The surface we are looking at belongs to the small ribosomal subunit protein uS9 of Acidovorax ebreus. It is a mostly helical patch, with hydrophobic side chains lying among polar and charged ones, and an 80-residue minibinder covers it with two helices.

Here is the target: MIGEWNNGTGRRKSSVARVFLKKGSGKITVNGKDIQQYFGRETSIMIAKQPLALTNHVETFDIQINVHGGGESGQAGAARHGITRALIDYDATLKPALSQAGFVTRDAREVERKKVGLHSARRAKQFSKR

And here is the starting binder: SNERRRLIRFTLEDVYRRVVRRVRSAGESSIEMVEIFYKAFEKLYENYSSRPDPDPRAVEALRRARDFLRDRLERLRAAQ

Folding the sequences together gives this model.
Amino acid sequence: MIGEWNNGTGRRKSSVARVFLKKGSGKITVNGKDIQQYFGRETSIMIAKQPLALTNHVETFDIQINVHGGGESGQAGAARHGITRALIDYDATLKPALSQAGFVTRDAREVERKKVGLHSARRAKQFSKR
Amino acid sequence: SNERRRLIRFTLEDVYRRVVRRVRSAGESSIEMVEIFYKAFEKLYENYSSRPDPDPRAVEALRRARDFLRDRLERLRAAQ
Repeated sequence: MIGEWNNGTGRRKSSVARVFLKKGSGKITVNGKDIQQYFGRETSIMIAKQPLALTNHVETFDIQINVHGGGESGQAGAARHGITRALIDYDATLKPALSQAGFVTRDAREVERKKVGLHSARRAKQFSKR
Repeated sequence: SNERRRLIRFTLEDVYRRVVRRVRSAGESSIEMVEIFYKAFEKLYENYSSRPDPDPRAVEALRRARDFLRDRLERLRAAQ
């Protein structure tokens, strides 16, 4: 077993992405398809790849992504989040830049809801130990 | 290579807007945030510009982002 694999799980809206990295040449597959074939919009592809571009690892890894749930924009955001977490698993020194870019947290609205306890009427009545 | 250049520009513009928004909305914590981003972009610039055939537009974009963050950091420290 080669110990070069790193992994991370990403989430956005109802989308979940499981991301696996290994050293390679920059090949990215999503659900078994090349990322260019899986996503129809170019911006979805670029969004998913933003953490790689920020850390100068666009061609460092071969990446396998398994996504499910949600639509294309949610899946692209989940992939971005999962790639970010997998990069940090690979090299924790990357976390400050990725965190400041906003790629470490799943969604600003999700973080804000947890922080202030406003999720739904039923959830809003539930006390948090924060 | 053209896709890589477009990706880098797309990412830098998006991150730059996010950093500017956060710096404008934050007090003293913005100095630490700007310093972290400055060091990240400095590393990106050095690593990318040292490649055998770097894209001049990406080098320029990285240099501008690094210099903006450095100048902003200096202004914030001077205002303290």

All the structures and binding outcomes that follow are computed, not measured in an experiment. Each variant is compared with the parent sequence, meaning the best binder so far, and all mutations are in the binder.

We begin with F10L+I36R+L44Q, which ranks worse. On the first helix, F10 lies against target M46, I47 and Q50, whereas the smaller leucine reaches only M46. On the second, R36 finds no steady partner, and position 44 trades target L54 for A97. Lost hydrophobic packing may be the cost.

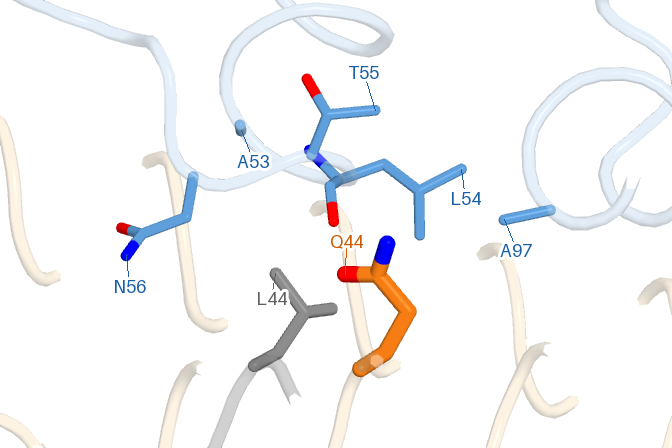
L44Q near target A53, L54, N56 and A97, with the old side chain gray, the new one orange and target residues blue. Only one of the repeated predictions is pictured each time, with dashes for its possible hydrogen bonds; the discussion ignores those that don't recur across predictions.

T11V+I36R is computed to be strongly unfavorable. In the parent sequence, T11 rests on target Q50, A53 and L54, and I36 grazes target Q100. The variant cannot be placed reliably, so its contacts offer no explanation.

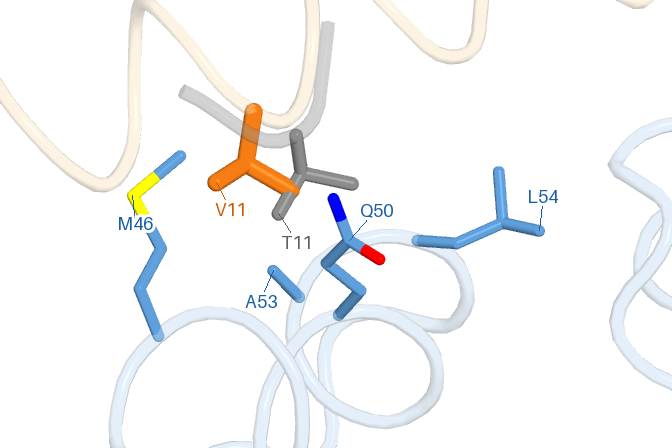
T11V beside target M46, Q50, A53 and L54.

I8S+R22S, both on the first helix, is predicted to weaken binding. Binder R22 hydrogen-bonds to the backbone of target Q100. With two short serines, the binder sits differently, S22 bonding to target N56 and S8 brushing target P96. Arginine's reach may help hold the original orientation.

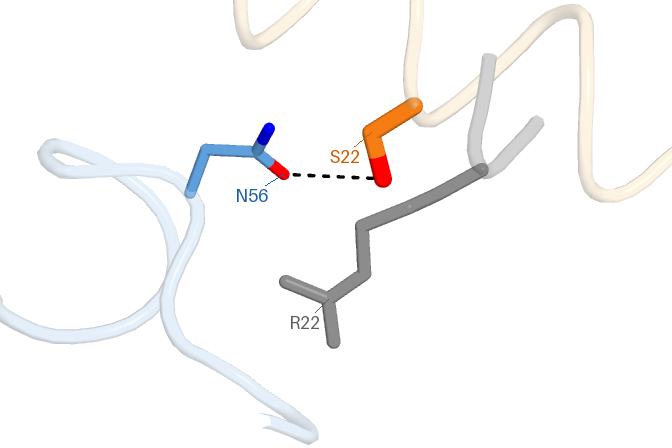
R22S and target N56, with the old binder overlaid on the new pose.

Next, T11V+R24E+L44Q is predicted to stabilize the complex. The binder shifts, and V11, with a methyl in place of threonine's hydroxyl, meets target M46, K49 and A53. Where L44 lay on target L54, glutamine hydrogen-bonds to the backbone of A53 and L54 and touches N56. Position 24 has no steady contact either way. Both interface mutations appeared in losing variants, so their context seems to matter. All three mutations carry forward.

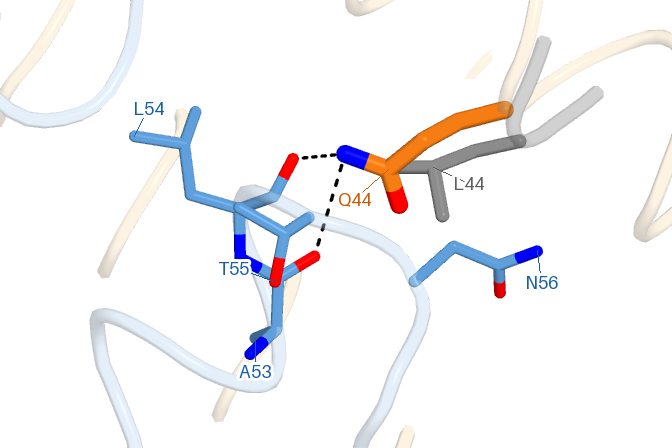
L44Q with target A53 through N56, the old binder overlaid on the new pose.

R18I+V19W+M33T ranks far worse. It removes the arginine that bonds to the backbone of target A101 and leans on F103, shortens the methionine lying on target Q100, and adds bulk at a position with no steady contact. No dependable pose emerges, and we cannot divide the blame.

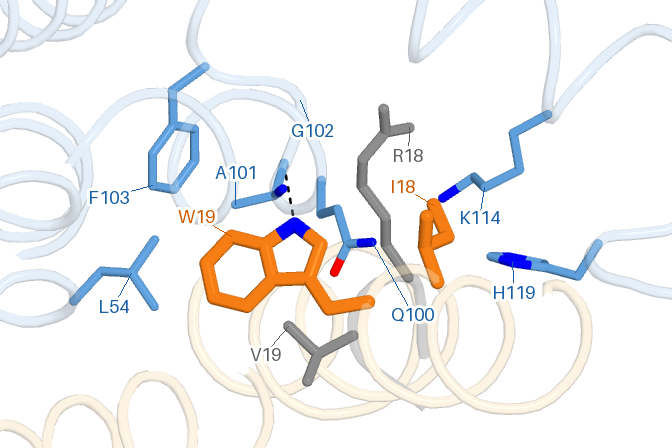
R18I+V19W near target L54, Q100, A101 and F103, the old binder overlaid on the new pose.

With V11T+E28R+Q44W, the ranking is essentially unchanged. Tryptophan also carries a hydrogen-bond donor, and in a shifted pose it keeps the backbone bonds to target A53 and L54, which may explain the tolerance. Binder T11 settles on target Q50 and A53, while loop position 28 stays unengaged. We keep the parent sequence.

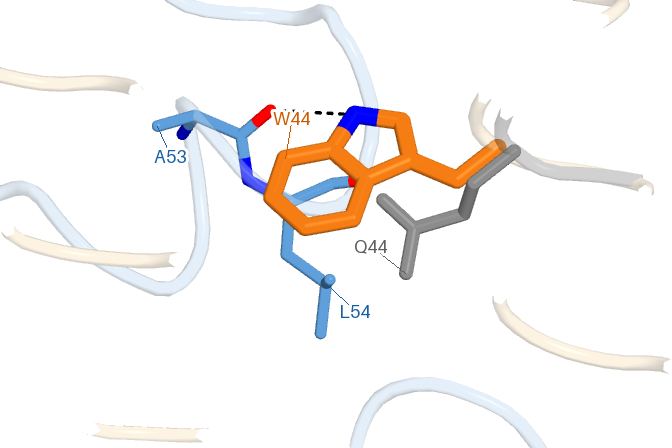
Q44W against target A53 and L54, the old binder overlaid on the new pose.

Y16I+R51K is predicted to strengthen binding greatly. Position 16, on the first helix, has no steady target contact before or after, and loop position 51 loses its salt bridge to target E59. Elsewhere, binder R4 gains a bond to the backbone of target S25, and both R4 and I8 now lie against E59. The benefit may be indirect, since the mutated residues' own contacts do not explain it. This becomes the parent sequence.

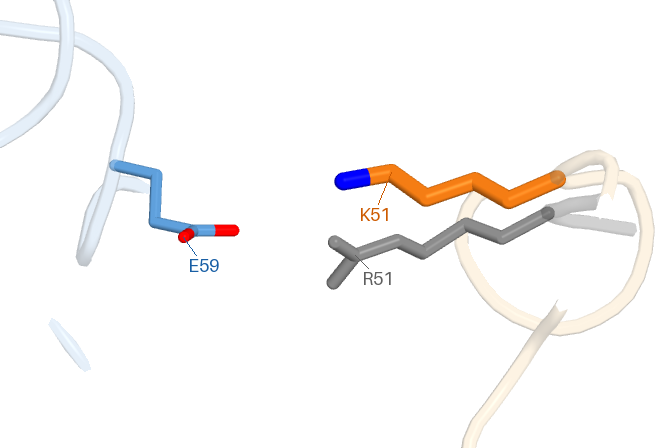
R51K and target E59.

D14S+I36R+N47S is computed to be unfavorable. Binder S14 preserves the hydrogen bond to target Q50, and S47 adds one to target N56. But where I36 covered target P96, A97 and Q100, arginine keeps only P96, and binder R4 lets go of target S25 and E59. Those losses plausibly outweigh the new bond.

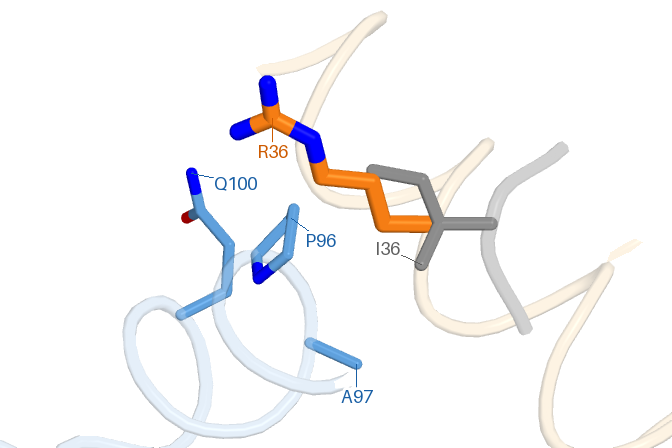
I36R beside target P96, A97 and Q100.

V15Y+R18F+Q44H is predicted to destabilize the complex severely. Binder V15 nestles among target Q50, A53, L54 and F103, where tyrosine may be too large. Rings also replace R18 and Q44, both of which bond to the target backbone. Without a trustworthy pose, these remain guesses at the cause.

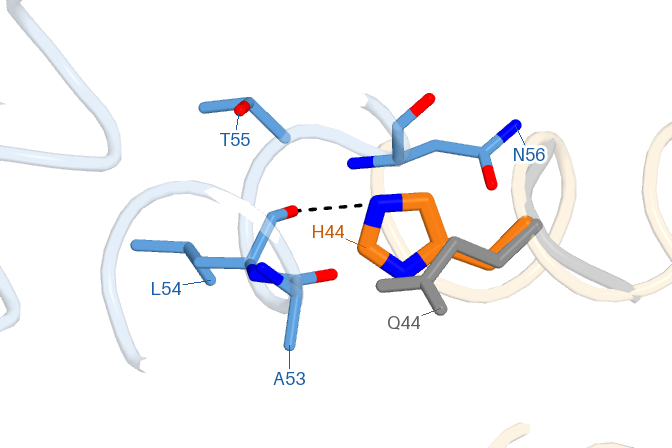
Q44H with target A53 through N56, the old binder overlaid on the new pose.

Now take V15L+I36T+Q44W, which ranks far worse. Binder L15 loses target F103, while T36 keeps isoleucine's partners. This time W44 bonds to target N56 instead of the A53 and L54 backbone, so tryptophan seems an unreliable substitute for glutamine.

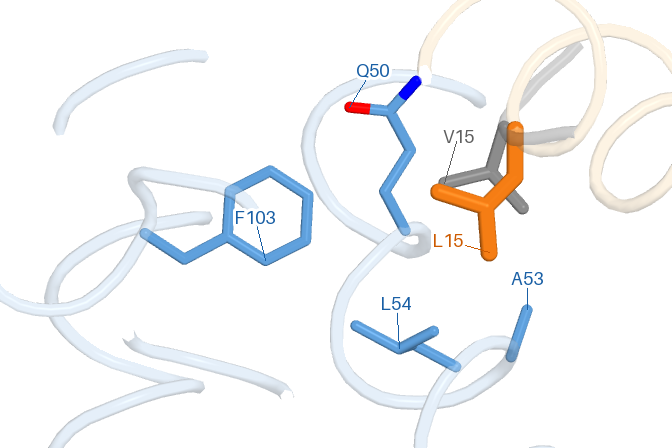
V15L among target Q50, A53, L54 and F103, the old binder overlaid on the new pose.

V11T+G27D+Q44W is predicted to weaken binding sharply. Threonine brings a polar group beside target M46 and K49, W44 retains the backbone bond to target A53 but not L54, and loop residue D27 has no steady partner. Binder R4 also exchanges its salt bridge with target E59 for a spot near the like-charged K49. V11T and Q44W were tolerated together earlier, so G27D or the changed parent sequence may matter.

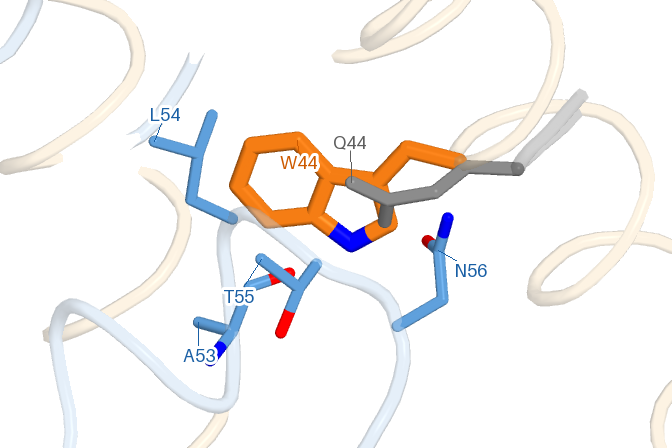
Q44W beside target A53, L54, T55 and N56.

For I36R+Q44L+N47E, the computed effect is highly unfavorable. Leucine touches target L54 and N56, but its side chain cannot hydrogen-bond to the backbone. Binder R36 gives up target A97, and R4 loses target S25. A new bond from E47 to target N56 apparently cannot compensate.

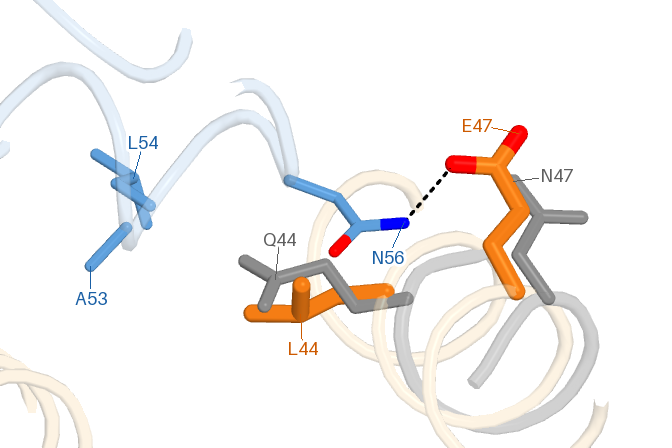
Q44L+N47E near target A53, L54 and N56, the old binder overlaid on the new pose.

Q44L+P56L also ranks far worse. Binder position 56, on the third helix, makes no steady contact in either form. Leucine at 44 again forfeits the backbone bonds, landing on target T55 in a different pose. That suggests glutamine helps set the orientation, although replacing proline could affect the binder's own shape.

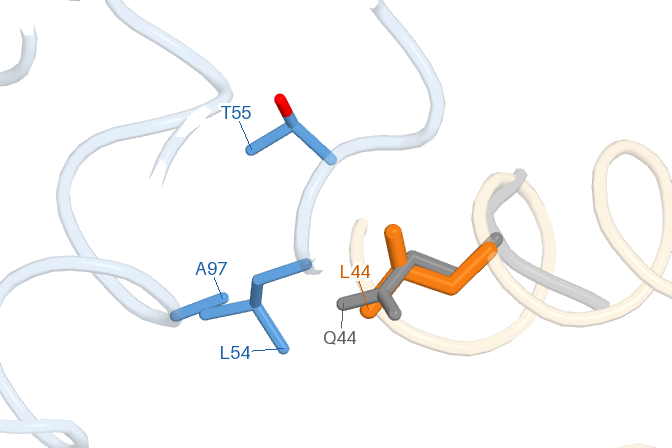
Q44L with target L54, T55 and A97, the old binder overlaid on the new pose.

F10L+I36R+A40I is computed to be favorable. Binder L10 rests on target M46, which phenylalanine only grazed in this parent sequence. R36 keeps target P96, A97 and Q100 and adds a hydrogen bond to Q100, as suits a long side chain with a polar tip. Binder I40 lightly touches target L54 and A97. It may help seat the arginine, previously seen only in losing variants, but nothing isolates that effect. We carry all three forward.

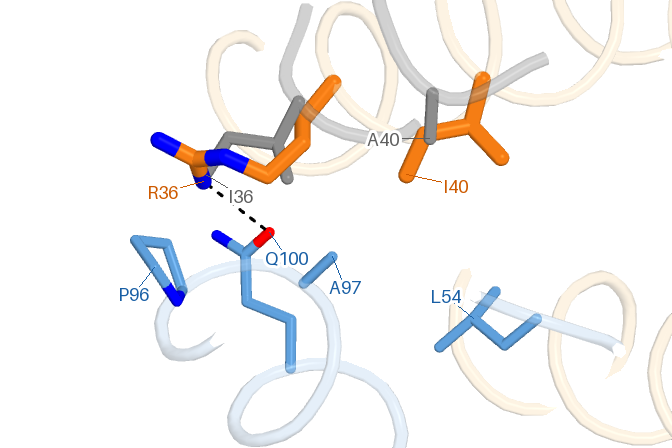
I36R+A40I beside target L54, P96, A97 and Q100.

R4T+V11T+R18H ranks slightly worse. Binder T4 loses the bond to target S25 and the salt bridge to E59, and T11 loses target M46. Histidine at 18 keeps target A101 and F103, adds F127, and removes a like charge near target R80, perhaps softening the loss.

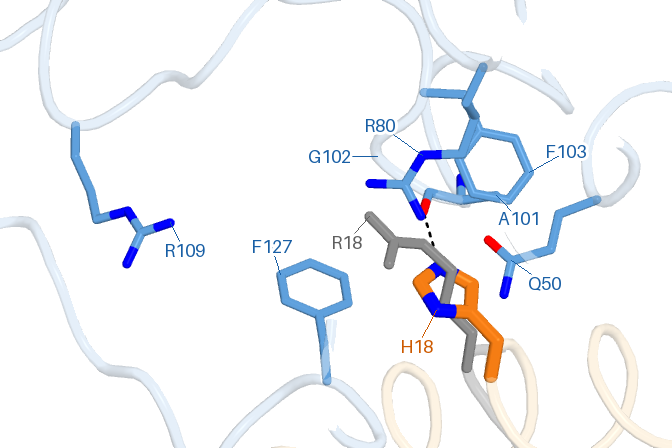
R18H among target R80, A101, F103 and F127.

The best design overall therefore carries F10L+T11V+Y16I+R24E+I36R+A40I+L44Q+R51K. It ranks far better than the start, and its interface is predicted with confidence.

Here is its sequence: SNERRRLIRLVLEDVIRRVVRRVESAGESSIEMVERFYKIFEKQYENYSSKPDPDPRAVEALRRARDFLRDRLERLRAAQ

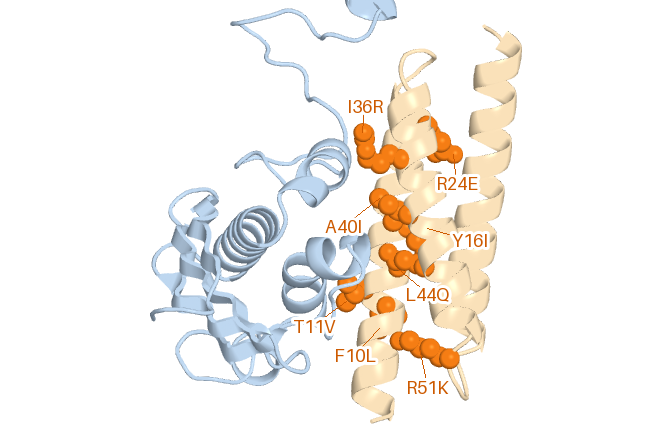
The final complex, with the target pale blue, the binder pale orange and side chains that differ from the start as orange spheres.

So what does this target want? The predictions favor modest hydrophobic side chains at the center: binder L10 and V11 on target M46, and V15 against target L54 and F103, with binder F37 and F41 also covering L54. Around them, they favor long hydrogen-bond donors that reach the target backbone: Q44 to A53 and L54, R18 to A101, R22 to Q100, and R4 to S25. Binder R4 also pairs with target E59, while R36 fits against target Q100 in the company of L10 and I40.

The predictions lean against bulkier residues at binder position 15, purely hydrophobic ones at 18, serine at 22, and a return to leucine at 44. Because these mutations always arrive with others, each preference is an inference from combinations.